# Mutating a nanobody against a Pedobacter protein

The target is an RNA polymerase alpha subunit C-terminal domain-containing protein from Pedobacter.

Target sequence: MQEKRQGNEGFLDRAIDQLPVSDHFKNKSVELGFSTIRNITDLGWGKVMKLNGFCYSWFNELVKLLKNQGLLELLETK

Starting nanobody, numbered sequentially along the chain: QVQLQESGGGLVQPGGSLRLSCAASGSVSRIFGMGWYRQAPGKQREPVAISYSNGNTFYAEPVKGRFTISRDNAQNKVYLQMNSLKPEDTAVYYCWLTRFTGEPDSWGQGTQVTVSS

Predicted structure:
């Protein structure tokens, strides 16, 4: 039954340090200047991949997180 | 639904080369990324190389400079050229694909690569 987008507004706007993600993801997100997942998805994957300090271990975790929530398409928008 | 079929694995001596191929069929629009993961005995499955549809490419550190991913968009195929193979590259290699849709990732059944004297 359930849509994969269940709870996505809370998820997108929750502080990253309160999400069930690795310490690496939390620390790198702060380093890159992000407080919420929405901050990241608003940039889109083109700009995200060009950030100073970008690393693929962080990005791969982001992709897995978004895919598990059914929200990977949010990275497609610029 | 996307189906993935790998080929090209096998047994090779250290320093040798192999080329893996993967063909995607089914609903192949809006691909986010396509590439390869591997799983060695007793280890977690890990990404090896990913070709992203925006032109960017990921390589895991242990394979940089030795492996090259390439893509044939007309045939929806991805290839992994593996050069200078080492015993630590021994693993089952899985083709992987995900789309921008909400559908789950697609995985091949895996192909064994064994690097041994």
């Amino acid at each position: 039954m359930q849509e994969k987008r269940q709870g996505n507004e809370g998820f997108l706007d929750r502080a990253i340090d309160q999400l069930p993600v690795s310490d690496h993801f939390k620390n790198k997100s702060v380093e890159l200047g992000f407080s919420t997942i929405r901050n990241i998805t608003d940039l889109g994957w083109g700009k995200v991949m060009k950030l100073n300090g970008f690393c693929y271990s962080w990005f791969n975790e982001l992709v897995k997180l978004l895919k598990n929530q059914g929200l990977l398409e949010l990275l497609e928008t610029k | 639904q996307v189906q993935l079929q790998e080929s090209g694995g096998g047994l090779v001596q250290p320093g040798g080369s192999l080329r893996l191929s993967c063909a995607a069929s089914g609903s192949v629009s809006r691909i986010f990324g396509m590439g390869w993961y591997r799983q060695a005995p007793g280890k977690q499955r890990e990404p090896v190389a990913i070709s992203y549809s925006n032109g960017n490419t990921f390589y895991a550190e242990p394979v940089k400079g030795r492996f090259t991913i390439s893509r044939d968009n007309a045939q929806n195929k991805v290839y992994l050229q593996m050069n200078s193979l080492k015993p630590e590259d021994t693993a089952v290699y899985y083709c992987w694909l995900t789309r921008f849709t909400g559908e789950p990732d697609s995985w091949g059944q895996g192909t064994q690569v064994t690097v041994s004297s």

All structures and binding effects here are computational predictions, not experimental measurements.

Round 1. E103D, in the binder's CDR3, was predicted to improve binding over the starting design. Both Glu103 and Asp103 made a backbone hydrogen bond to target Lys67, so the contacts did not explain the gain from a shorter acidic side chain. This variant became the incumbent, the best design so far and the basis for the next mutation.

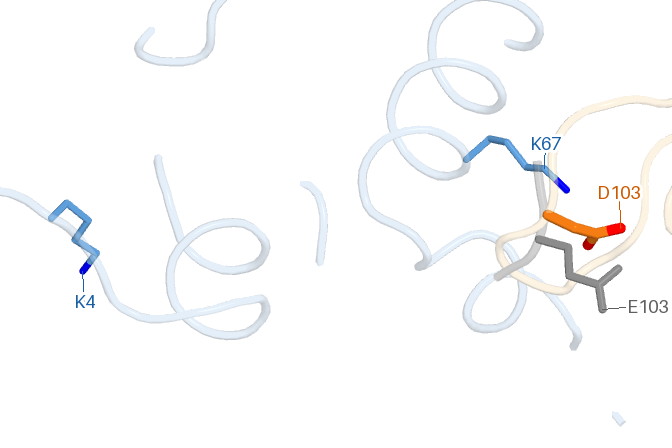
E103D with target Lys4 and Lys67, showing the old side chain in gray, the new one in orange and target residues in blue. Only one of the repeated predictions is pictured each time, with dashes for its possible hydrogen bonds; a bond that most other predictions lack is treated as absent in the text.

Round 2. G102P, also in CDR3, was favored by the calculation. Gly102 had no consistent contact, and Pro102 only brushed target Lys67 and Gly70. Proline restricts the backbone, so it may have held the loop in a useful shape. The incumbent now carried E103D/G102P.

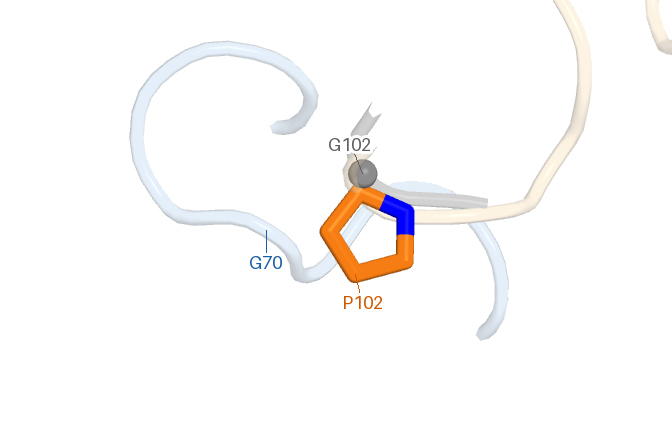
G102P with target Gly70.

Round 3. P102N was predicted to weaken binding greatly. Asn102 grazed target Lys67 and Gly70 as proline had, and binder Asp105 even gained a salt bridge to Lys67. Proline's advantage over both glycine and asparagine suggested that loop shape mattered more here than direct contact. Pro102 stayed.

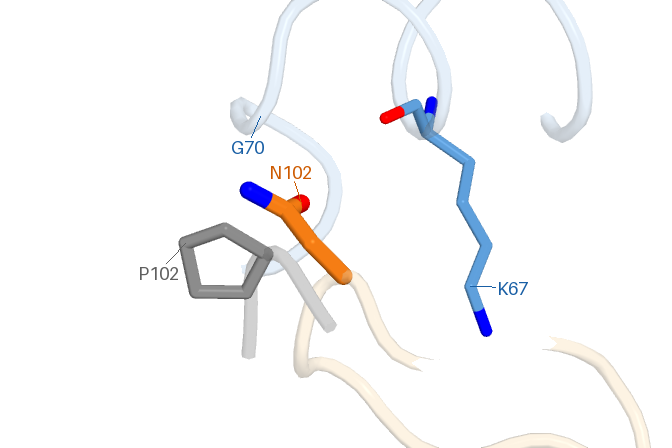
P102N with target Lys67 and Gly70.

Round 4. The calculation disfavored R99I, in CDR3. The backbone hydrogen bond to target Lys67 survived, but packing changed elsewhere. Binder Tyr37, Pro47 and Ile50 gained contact with target Tyr56, while binder Tyr52 lost it and Phe100 left target Trp45. That exchange may have been a poor one, and Arg99 was kept.

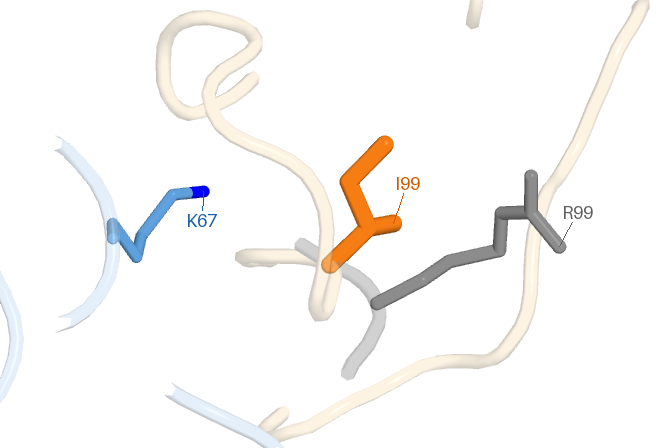
R99I with target Lys67.

Round 5. N54D, in CDR2, was predicted to be very damaging. Asn54 had rested against target Trp45, whereas Asp54 met target Tyr56 in a shifted pose. Binder Phe32 and Tyr52 also left Trp45 for other partners. A negative charge was probably ill suited to that aromatic surface, and the incumbent stood.

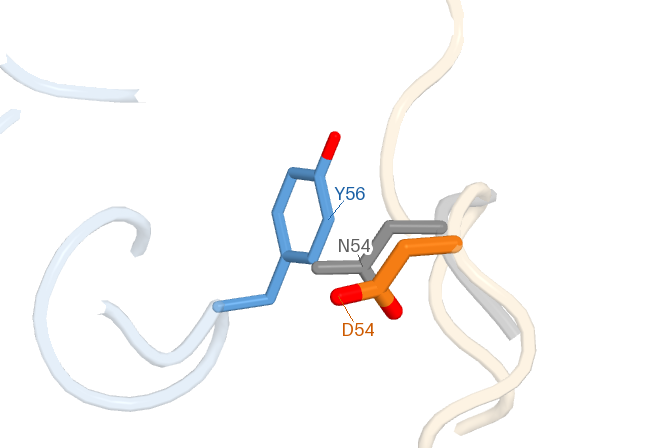
N54D with target Tyr56, the old binder overlaid on the new pose.

Round 6. F100D, in CDR3, was predicted to impair binding severely and was discarded. Phe100 had packed against target Trp45, Leu72, Glu73 and Glu76. In a different pose, Asp100 packed only against Leu72 and lay near the like charge of Glu73. Lost hydrophobic surface and repulsion probably both contributed.

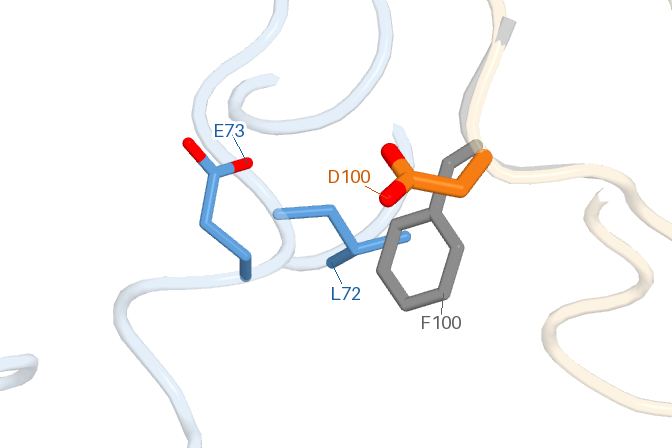
F100D with target Leu72 and Glu73, the old binder overlaid on the new pose.

Round 7. Y52P, in CDR2, was strongly disfavored by the calculation. Tyr52 had lain against target Trp45, Met49, Tyr56 and Phe59 and hydrogen-bonded to Asn60, but proline retained only Trp45. The pose shifted, breaking the salt bridge from binder Arg30 to target Glu76 and separating binder Phe32 from target Phe59 and Val63. Proline was likely too small to replace the ring and may have distorted the backbone. Tyr52 remained.

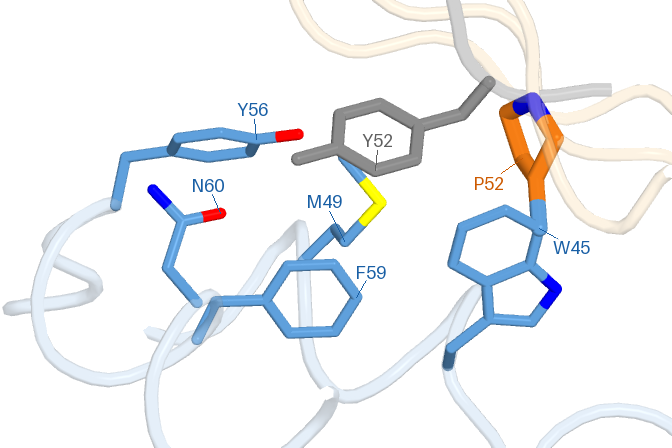
Y52P with target Trp45, Met49, Tyr56, Phe59 and Asn60.

Round 8. D103Y was predicted to be highly damaging and was dropped. Asp103 had made a backbone hydrogen bond to target Lys67, but the tyrosine variant could not be placed reliably, leaving its contacts unknown. Since glutamate and aspartate both supported the interface, an acid may suit this lysine's surroundings better than a bulky ring.

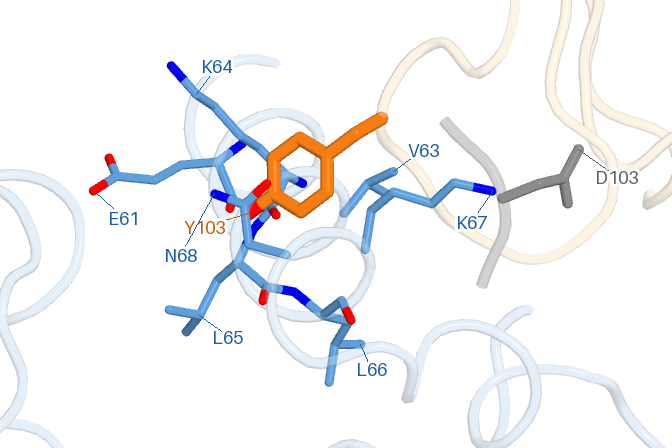
D103Y overlaid on the earlier design's pose, with target residues Glu61 and Val63 through Asn68.

Round 9. N54T was predicted to weaken binding. Threonine lay against target Trp45 just as asparagine had, so the contacts offered no clear reason. With aspartate also disfavored, this CDR2 position may depend on asparagine's particular shape and neutral amide. Asn54 was retained.

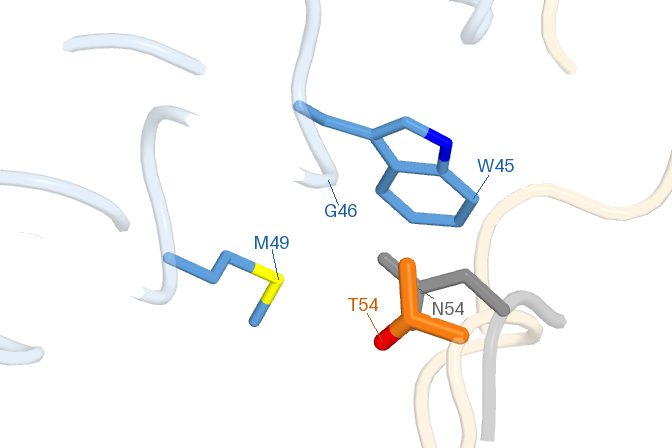
N54T with target Trp45, Gly46 and Met49.

Round 10. F58I, in CDR2, was predicted to be advantageous. Phe58 had packed only against target Tyr56, while Ile58 also reached target Met49 and Phe54. Binder Pro47, in the framework, gained contact with Tyr56 as binder Tyr52 lost it. The branched aliphatic side chain apparently fitted this hydrophobic patch better than a flat ring. The incumbent became E103D/G102P/F58I.

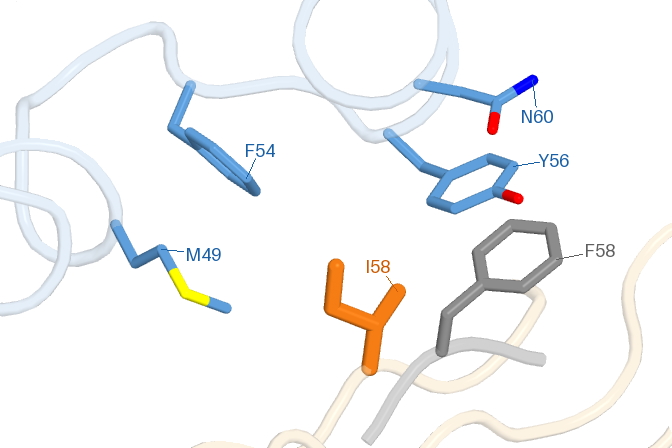
F58I with target Met49, Phe54, Tyr56 and Asn60.

Round 11. The calculation heavily disfavored F100N. Asn100 touched target Leu72 and Glu73 and hydrogen-bonded to the Leu72 backbone, but lacked the ring's contacts with Trp45 and Glu76. Binder Phe32 also lost target Phe59 and Leu75. Because a neutral replacement fared badly too, charge alone was unlikely to explain the aspartate result: the position seemed to need hydrophobic bulk. Phe100 stayed.

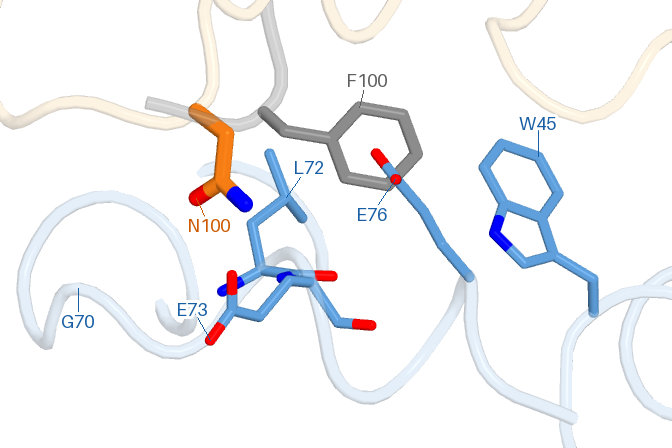
F100N with target Trp45, Gly70, Leu72, Glu73 and Glu76.

Round 12. Y52R was predicted to impair binding sharply. Arg52 kept target Trp45 and formed a hydrogen bond to Asn60, but gave up tyrosine's packing against Met49 and Phe59. Binder Ile58 lost Met49 as well. Like proline, arginine apparently could not cover this nonpolar surface as the ring did, and the incumbent was unchanged.

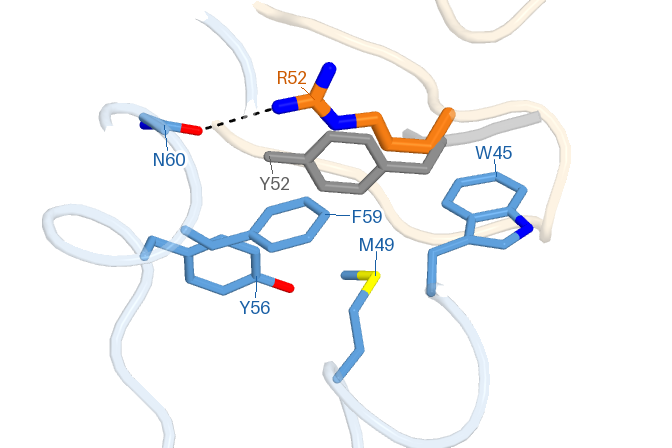
Y52R with target Trp45, Met49, Tyr56, Phe59 and Asn60.

Round 13. N56L, in CDR2, was predicted to weaken binding substantially and was set aside. Leucine took over asparagine's contact with target Met49, while binder Ile58 lost its own. Although leucine usually suits a methionine neighbor, here it may have disturbed the adjacent packing.

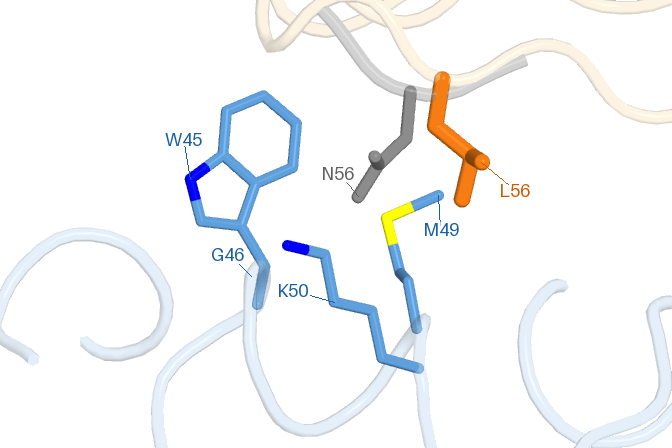
N56L with target Trp45, Gly46, Met49 and Lys50.

Round 14. F32A, in CDR1, was predicted to be severely damaging. Phe32 had nestled among target Trp45, Phe59, Val63, Leu72 and Leu75, whereas alanine only skimmed Trp45 and Leu72. Binder Tyr52 picked up Val63, but a methyl group probably left much of this hydrophobic site unfilled. Phe32 was kept.

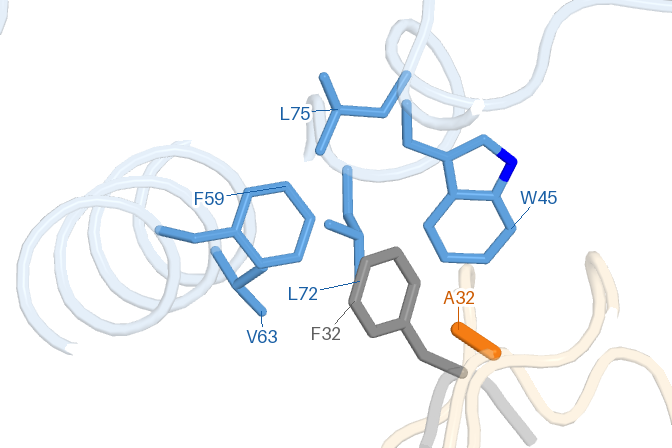
F32A with target Trp45, Phe59, Val63, Leu72 and Leu75.

Round 15. D105N, in CDR3, was strongly disfavored by the calculation and was not adopted. The incumbent's Asp105 formed a salt bridge with target Lys64, while Asn105 made only glancing contact with Lys67. The two side chains are almost the same size, which pointed to the lost charge as the cause.

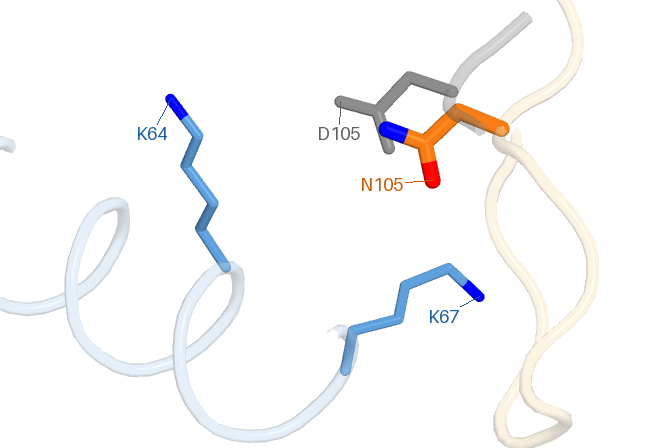
D105N with target Lys64 and Lys67.

Round 16. T101G, in CDR3, was predicted to impair binding greatly. Thr101 had made a backbone hydrogen bond to target Lys67, and the variant gave no dependable pose. Glycine can make the same backbone bonds, but its flexibility may have unsettled the loop that presented them. Thr101 remained.

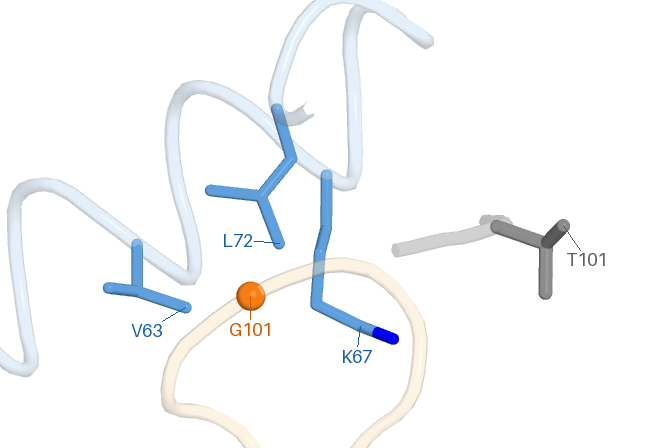
T101G overlaid on the earlier design's pose, with target Val63, Lys67 and Leu72.

Round 17. D105S was predicted to be very damaging. Serine lost the salt bridge to target Lys64 and scarcely reached Lys67, much like asparagine, reinforcing the inference that the charge mattered. Binder Arg30 gained a salt bridge to target Glu73, as it had in several other disfavored variants, without rescuing the design. Asp105 stayed.

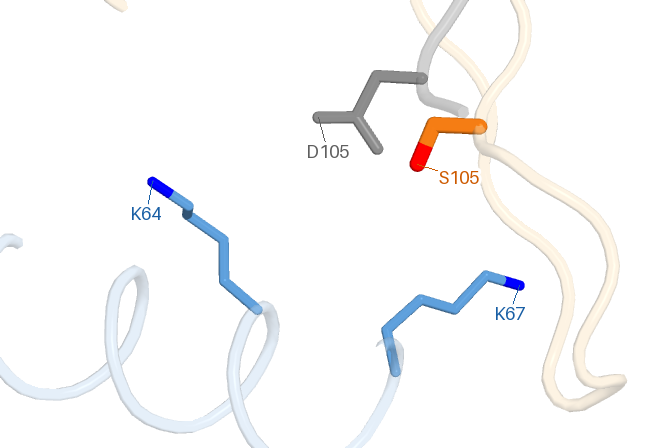
D105S with target Lys64 and Lys67.

Round 18. R30L, in CDR1, was predicted to weaken binding markedly. Arg30 had formed a salt bridge with target Glu76, while leucine found no lasting partner. Binder Ser53 gained contact with target Trp45, but this apparently could not offset the lost charge pairing. Arg30 was retained.

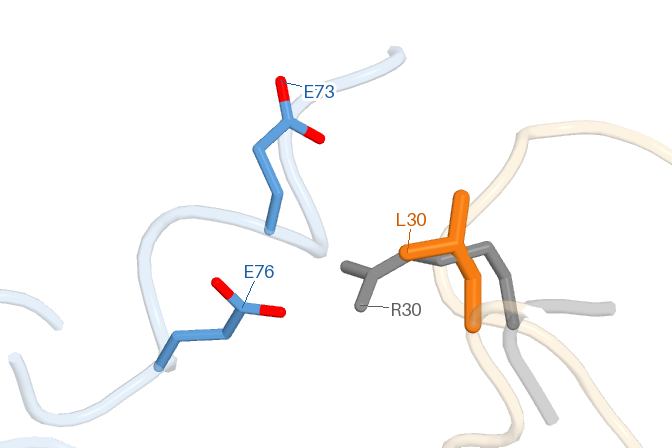
R30L with target Glu73 and Glu76.

The best design overall was E103D/G102P/F58I, which had a confidently modelled interface and was predicted to bind far better than the starting nanobody.

Final sequence: QVQLQESGGGLVQPGGSLRLSCAASGSVSRIFGMGWYRQAPGKQREPVAISYSNGNTIYAEPVKGRFTISRDNAQNKVYLQMNSLKPEDTAVYYCWLTRFTPDPDSWGQGTQVTVSS

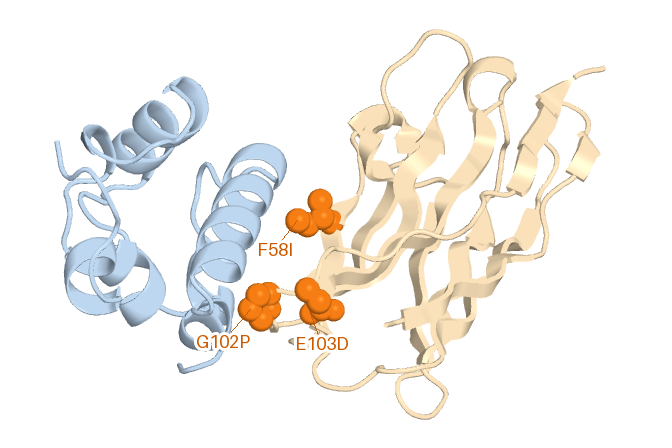
The whole final complex, with the target in pale blue, the binder in pale orange and the side chains changed by E103D/G102P/F58I as orange spheres.

The predictions favor a binder that covers this target's hydrophobic, largely helical face. Aromatic rings at binder positions 32, 52 and 100 surround target Trp45 and extend to Met49, Phe59, Val63, Leu72 and Leu75. Isoleucine at binder position 58 suits target Met49, Phe54 and Tyr56, with binder Tyr37, Pro47 and Ile50 also meeting Tyr56. Asparagine is preferred over the alternatives tried at binder positions 54 and 56.

Around that core, the predictions favor complementary charges: binder Arg30 opposite target Glu76, and binder Asp105 opposite target Lys64. Target Lys67 is held by hydrogen bonds from binder Thr98, Arg99, Thr101 and Asp103, mostly through the backbone, in a loop that does best with proline at 102 and a short acid at 103.

The calculations argue against shrinking the aromatic anchors or making them polar, placing acids near target Trp45 or Glu73, removing either salt bridge, and loosening CDR3 or adding bulk at its position 103. A new hydrogen bond or salt bridge did not make up for lost hydrophobic packing in these models.